Designing a minibinder for an Oscillospiraceae phage family protein

The target is a phage family protein from Oscillospiraceae, or possibly one domain of it.

Target sequence: MGLERRIYRFVDSGSDPIGIFISRLEPKMQQKIRTQIKVLTAPQCSFQPPLVKAFRLDRYKGFYELRIRLRQMVRIIFYINTEGDIVLLHGFVKRHERATEQALETARARKLALASGTAGITKLDFISGGDFDAKTL

Starting minibinder: ERDSYSKEEIRRTIRRYYEIFRSKGVSNAEAKEVLVDILQWFREDSGIDDDDFDAFLLLILELVRSN

Predicted structure:
């Protein structure tokens, strides 16, 4: 039995693009994201469809998307770091098939920025009671 | 890439996610909502028929009722 995974998110020069993206969604979608993110922390999470998709193309190998559905089809692209923890890179609304490739290019650029040290990550802390730390959104 | 899913694989996936939600203190109402989304995505990806969809939906209802 592995330990629960920690969740981090990409930040750049004091900007929190994932937090900004989520804050603009309707409240029920934000709640659904909080609920489904808990799946990623579980050691039993297999990163398989339908909630999580792993990308197979060599260019995007190692990237995943978390899939959240309400009126909008929201996706959050992430990768798993060498410690087994989750790093959220980019959130978007999927309106057409080209949206995913555009989002993957953004996520790839962000991962490269993390590797080069020009950007950073911040930890998502759960508030007492096991909830997602909403003030970081 | 879409994969073909057996009925047993779909059942196992539904039970696994339910177990995760239970372990994380997710309410039955919230868990049911996401499990139904899972089932709808299986329908879209695998083309499960209406009878199988109803059977999987009954599984979800039984899981959230019997906790």
């Amino acid at each position: 039995m592995g330990l629960e995974r920690r969740i981090y998110r990409f930040v750049d020069s004091g900007s929190d693009p994932i937090g900004i993206f989520i804050s603009r969604l309707e409240p029920k979608m934000q709640q659904k994201i909080r609920t489904q993110i808990k799946v990623l922390t579980a050691p039993q999470c297999s990163f398989q469809p339908p909630l999580v998709k792993a990308f197979r193309l060599d260019r995007y190998k190692g990237f995943y998307e978390l899939r959240i559905r309400l009126r909008q089809m929201v996706r959050i692209i992430f990768y798993i770091n060498t410690e087994g923890d989750i790093v959220l890179l980019h959130g978007f609304v999927k309106r057409h098939e080209r949206a995913t490739e555009q989002a993957l290019e953004t996520a790839r650029a962000r991962k490269l920025a993390l590797a080069s040290g020009t950007a950073g990550i911040t930890k998502l802390d759960f508030i007492s009671g096991g909830d997602f730390d909403a003030k970081t959104l | 890439e879409r994969d073909s899913y057996s009925k047993e694989e779909i059942r196992r996936t539904i039970r696994r996610y339910y177990e995760i939600f239970r372990s994380k203190g997710v309410s039955n109402a919230e868990a049911k909502e996401v499990l139904v989304d899972i089932l709808q995505w299986f329908r879209e990806d695998s083309g499960i028929d209406d009878d199988d969809f109803d059977a999987f939906l009954l599984l979800i209802l039984e899981l959230v009722r019997s906790n």

All structures here are models, and the effects on binding are predictions that have not been tested in the lab.

1. I38A, in the binder's second helix, gives much higher predicted affinity. Alanine still rests against the target's P50 and L51, as isoleucine did. Elsewhere, binder I10 reaches target P49, and binder T13 and D3 gain polar contacts with target Q48 and R56, though a few other contacts disappear. The smaller side chain may let the binder settle better against this loop. This design becomes the baseline.

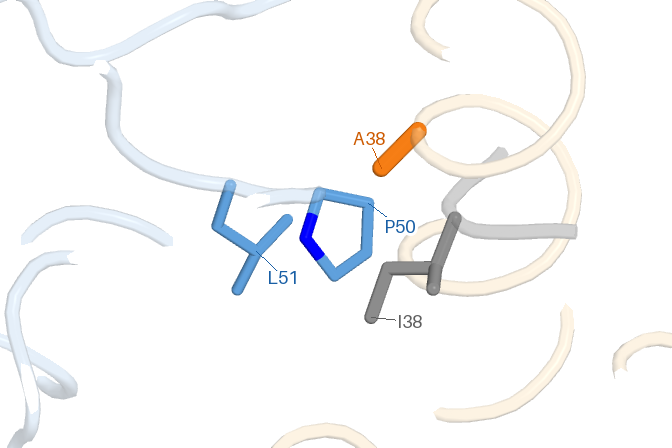
I38A beside P50 and L51, with the old side chain in gray, the new one in orange and target residues in blue. In every panel, a dashed line is a polar contact in that particular model; the text goes by what most predictions agree on, which may be fewer bonds.

2. Together, E33L and E44R in the second helix have a negative predicted effect. Leucine gives up the salt bridge from E33 to target K28, while arginine replaces the bridge from E44 to target R69 with a like charge nearby. Either the lost attraction or the new repulsion could be responsible. The baseline stays.

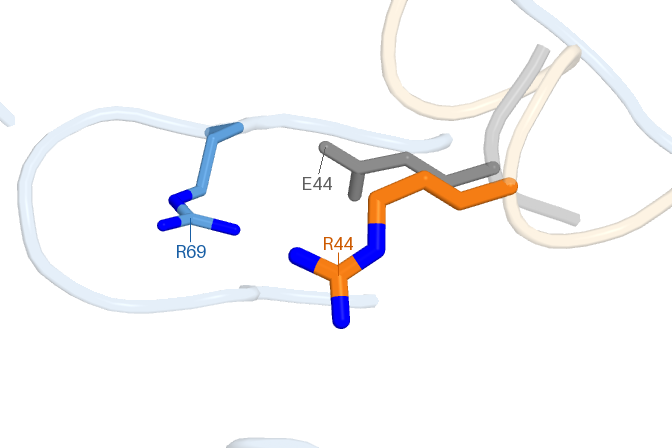
E44R next to target R69.

3. E9D with I20A, both in the first helix, comes out behind in the prediction and is dropped. Position 9 only grazes target Q48 with either acid. I20, however, lay against target V39, A42 and Q44, and alanine keeps only Q44. Lost nonpolar packing is a plausible cause, though the changes are not separated.

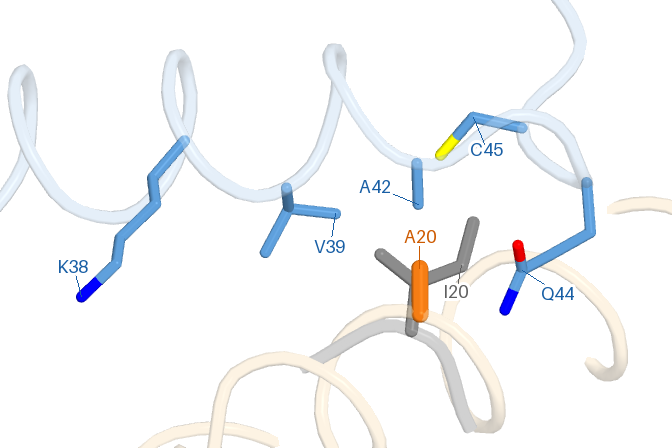
I20A with target K38, V39, A42, Q44 and C45.

4. A38M lowers predicted affinity, so alanine stays. Methionine touches the same target residues, P50 and L51, but binder T13 loses its hydrogen bond to target Q48, and binder R16 and F21 lose packing. As with isoleucine, extra bulk here seems to compromise the fit elsewhere.

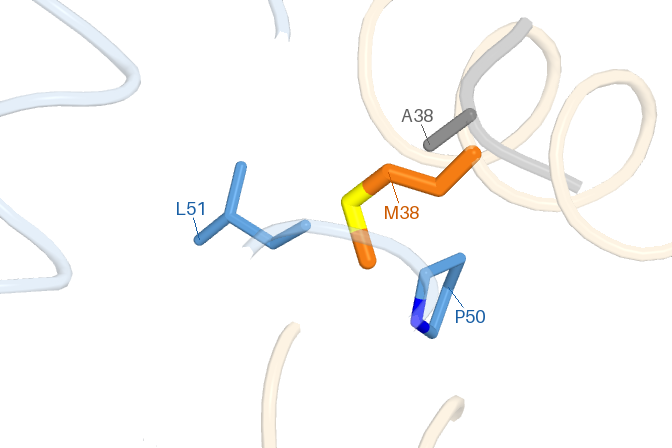
A38M against target P50 and L51.

5. D37G, in the second helix, is predicted to be damaging and is not kept. The aspartate formed a salt bridge with target K32, whereas glycine merely brushes target R69. Both the missing charge pair and glycine's tendency to loosen a helix could contribute.

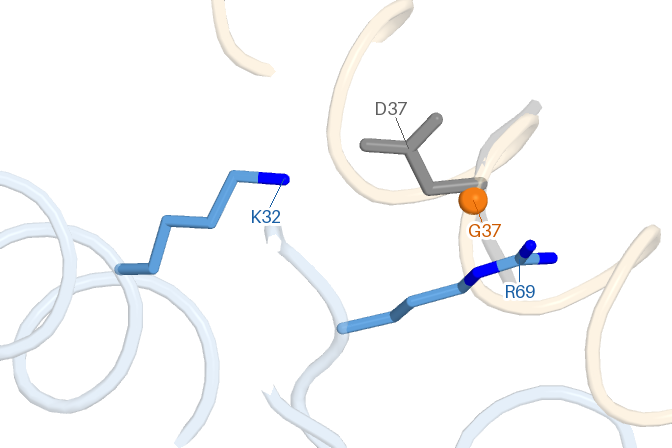
D37G with target K32 and R69.

6. E9T is predicted to be tolerated, with essentially no effect. Like glutamate, threonine makes only glancing contact with target Q48, suggesting that this first-helix position contributes little. The baseline keeps E9.

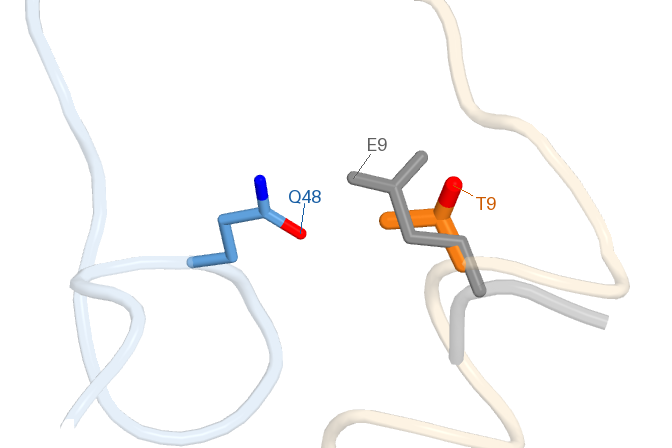
E9T near target Q48.

7. For E9Y with I20D, predicted affinity is lower. Tyrosine adds a hydrogen bond to the backbone of target P49, but aspartate retains only A42 of the target residues that I20 covered. A charged group is probably a poor match for that largely nonpolar patch, although its share of the loss is unknown. Neither change is kept.

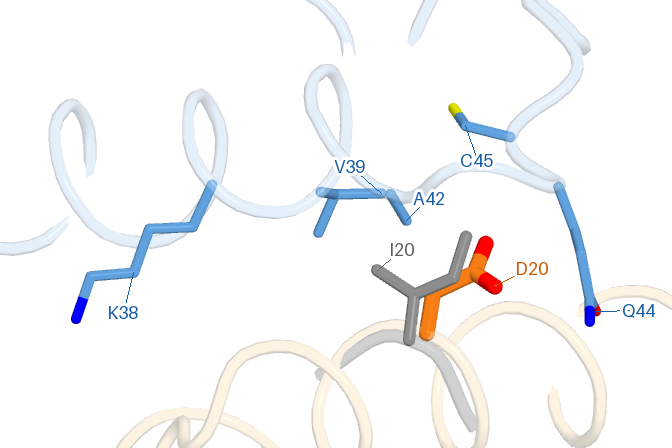
I20D with target K38, V39, A42, Q44 and C45.

8. I10L, in the first helix, comes out ahead in the prediction and joins the baseline. Both side chains lie against target P49, a nonpolar ring that suits them. Binder Y17 gains packing with target Q48, while binder D3 and I14 lose touch with target R56 and P50. Leucine may sit more comfortably in the helix, but the contacts offer no clear explanation.

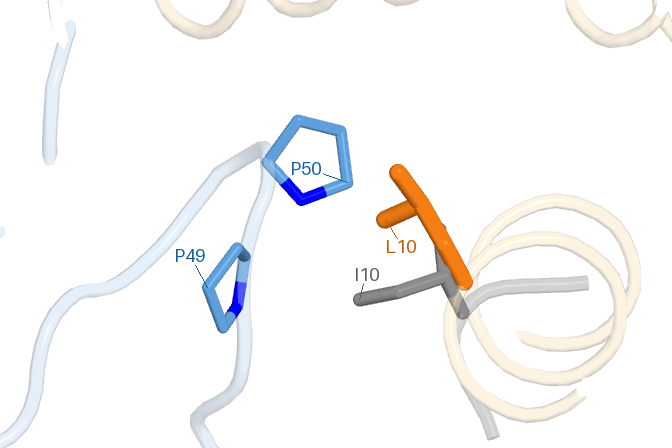
I10L beside target P49 and P50.

9. E44M leaves predicted affinity about the same, and the baseline stands. The salt bridge to target R69 disappears, and methionine hardly reaches that residue. The bridge therefore looks dispensable, which points to the added positive charge or to E33L as the problem in trial 2.

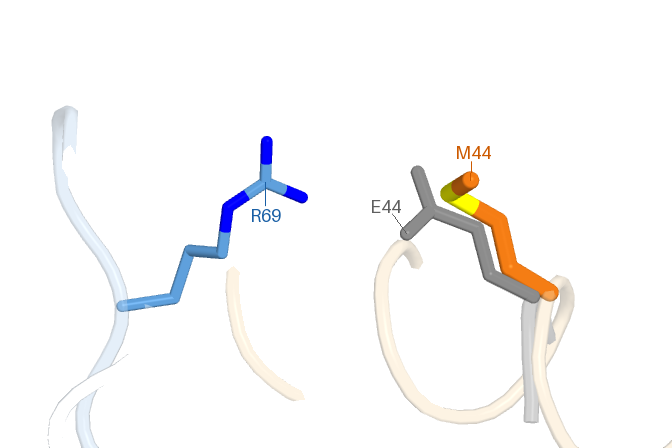
E44M next to target R69.

10. I20L has a large negative predicted effect and is discarded. Leucine meets the same target residues as isoleucine: V39, A42, Q44 and C45. Farther off, binder T13 trades its hydrogen bond with target Q48 for one to the P49 backbone. These contacts do not explain so large a drop, but the site may need isoleucine's particular shape, which branches close to the backbone.

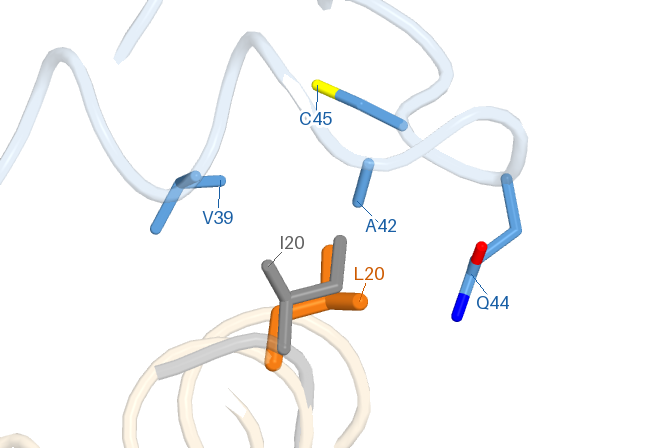
I20L against target V39, A42, Q44 and C45.

11. D3E with V34I is predicted to be advantageous, and both enter the baseline. In the binder's opening loop, the longer glutamate keeps the salt bridge to target K53, packs against that lysine and adds a bridge to target R67. In the second helix, isoleucine lies against target T35 and Q36, where valine touched K32 and Q36. Extra reach could help at either position.

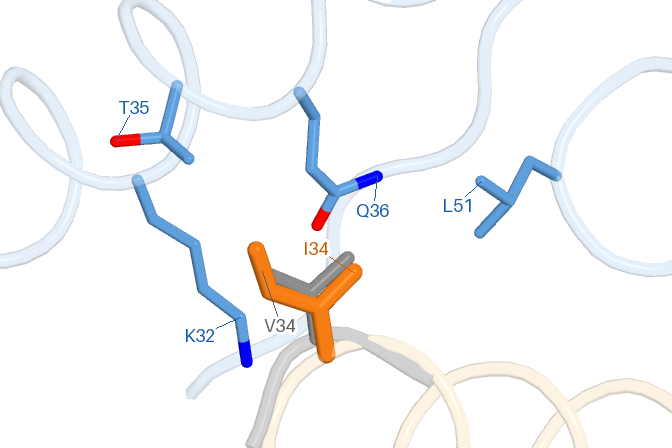
V34I with target K32, T35, Q36 and L51.

12. Y17F with A38Y comes out far behind in the prediction and is set aside. In the first helix, Y17 packed against target V39, Q48, P50 and L51 and hydrogen-bonded to the Q48 backbone, while A38 faced P50 and L51. The variant yields no reliable bound structure, so its contacts are unknown. Phenylalanine lacks tyrosine's hydroxyl, and a ring at position 38 may crowd a site that has favored alanine.

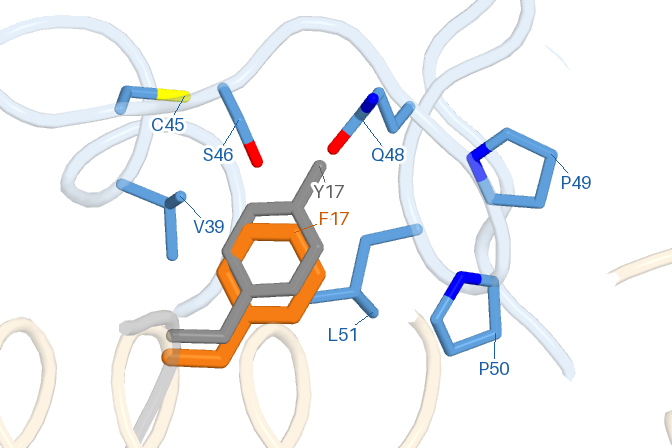
Y17F with target V39, Q48, P50, L51 and nearby residues.

13. With K24F, in the first helix, the predicted effect is neutral. Lysine made a salt bridge with target E4 and a hydrogen bond with T41, and lay against K38. Phenylalanine loses the polar contacts but covers target K38 and A42, so packing may make up the difference. The baseline keeps lysine.

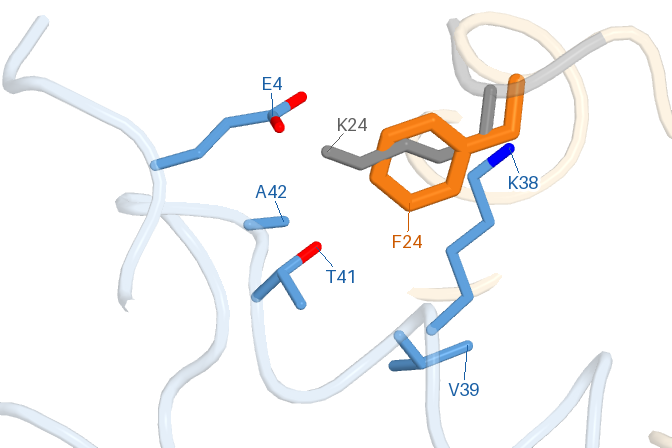
K24F with target E4, K38, V39, T41 and A42.

14. Predicted affinity is much lower for I20W with L39M, and neither is kept. Tryptophan still contacts target V39, A42 and Q44 but loses C45, and binder R16 and Y17 also lose packing. In the second helix, methionine rests on target P50, which leucine only skimmed. Given trial 10, a poor fit at position 20 is the likelier cause.

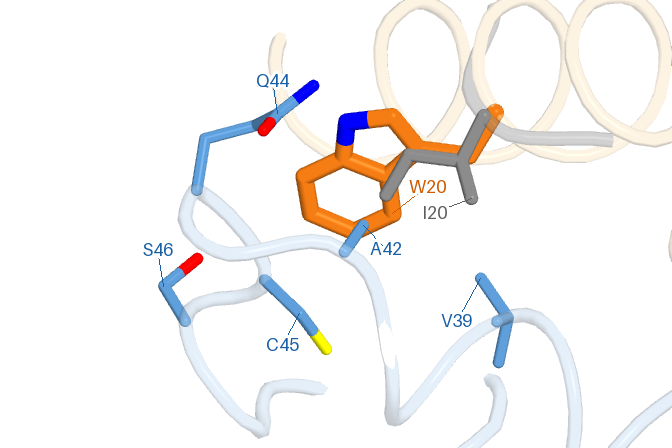
I20W with target V39, A42, Q44, C45 and S46.

15. A38M with W41S, both in the second helix, has a negative predicted effect. Methionine adds target Q36 to its contacts with P50 and L51. Tryptophan spread across target R67, R69, M73 and R75; serine keeps R67 and R69 and hydrogen-bonds to R75, but loses M73. A38M alone was unfavorable in trial 4, so the serine need not be at fault. The baseline is unchanged.

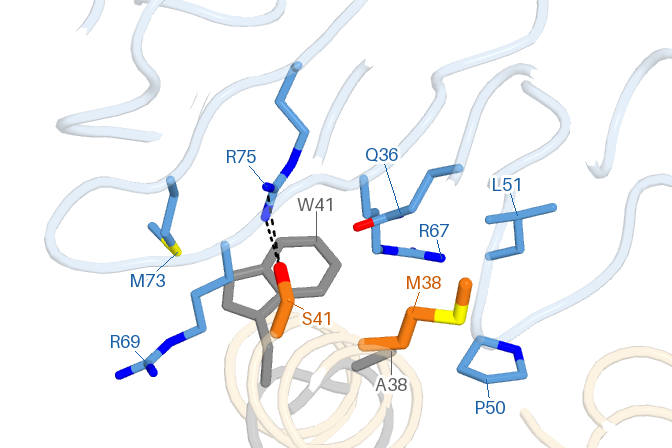
W41S and A38M with target Q36, P50, L51, R67, R69, M73 and R75.

16. Y17D with W41S gives higher predicted affinity, and the pair joins the baseline. Aspartate keeps contact with target V39 and L51 but loses tyrosine's contacts with Q48 and P50, including the backbone hydrogen bond. Serine touches only target R67 and R69. Meanwhile, binder L35 reaches target L51, binder F42 reaches target R67, and binder E33 pairs with target K32. Removing the large rings may let neighbors fit better, and added negative charge may suit this basic target, but neither change is tested alone.

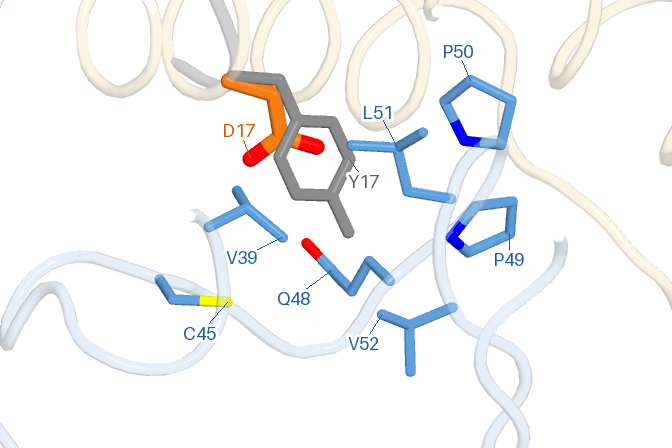
Y17D with target V39, Q48, P50, L51 and nearby residues.

17. L10M with F42S is predicted to be damaging, so the baseline holds. Methionine extends from target P49 to P50. In the second helix, F42 covered target P49, P50 and R67; serine still touches P50 and hydrogen-bonds to its backbone and to R67, but loses P49. These bonds may be a poor substitute for an aromatic ring against prolines, though L10M could also contribute.

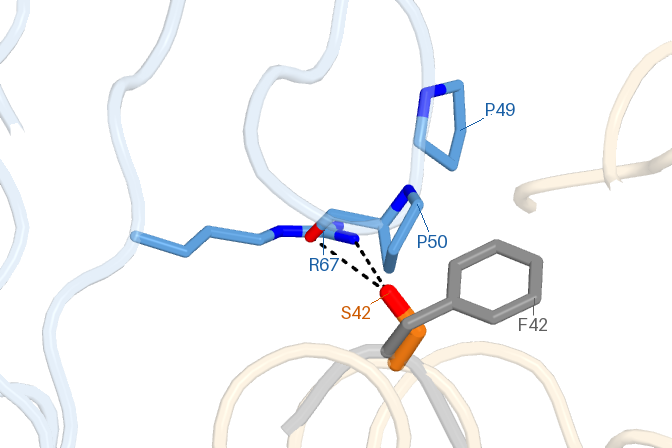
F42S with target P49, P50 and R67.

18. R16N with F21L, both in the first helix, comes out level in the prediction and is not adopted. Arginine packed against target Q44 and hydrogen-bonded to S46, whereas asparagine bonds to the Q44 backbone. Leucine keeps phenylalanine's contact with target V39 but loses Q36 and L51. Either both positions are forgiving or the effects cancel.

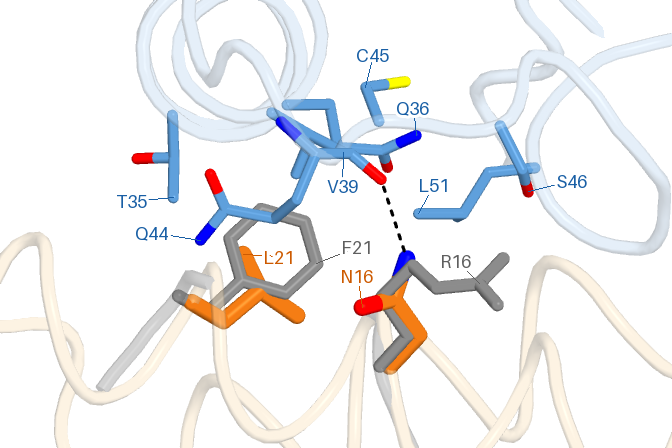
F21L and R16N with target T35, Q36, V39, Q44, C45, S46 and L51.

The best design is the one from trial 16, carrying D3E, I10L, Y17D, V34I, I38A and W41S. Its modeled interface is confident, and its predicted affinity is much higher than that of the starting design.

Final sequence: ERESYSKEELRRTIRRDYEIFRSKGVSNAEAKEILVDALQSFREDSGIDDDDFDAFLLLILELVRSN

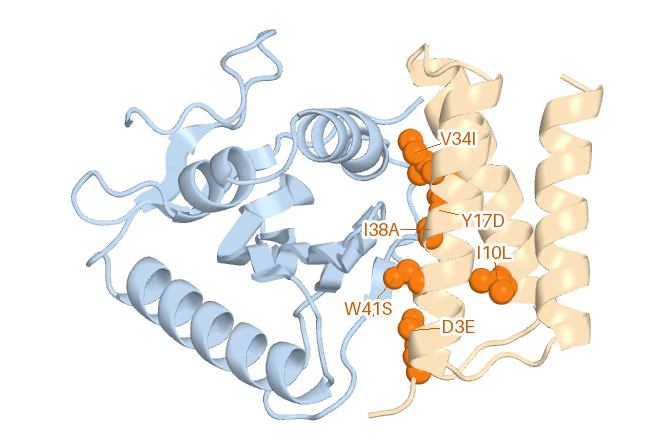
The final complex, with the target in pale blue, the binder in pale orange and side chains that differ from the start as orange spheres.

For this target, the predictions favor carefully sized nonpolar side chains. Against the target's P49, P50 and L51, they favor leucine at binder position 10, a small alanine at 38 and, less certainly, phenylalanine at 42. Against target V39, A42, Q44 and C45, they favor isoleucine at binder position 20. Every variant replacing it falls behind, even the one with leucine alone.

Around this core, the predictions favor acids facing the target's basic residues: binder D37 at target K32 and, as part of a paired change with I34, binder E3 near target K53 and R67. Binder D45 also pairs with target R67, R75 and K94, though it is never varied. Binder positions 9, 24 and 44 each accept a different kind of side chain, and aspartate at 17 with serine at 41 is favored over the original aromatic pair. The predictions argue against bulk at 38, substitutions at 20, glycine at 37 and, tentatively, a positive charge facing target R69.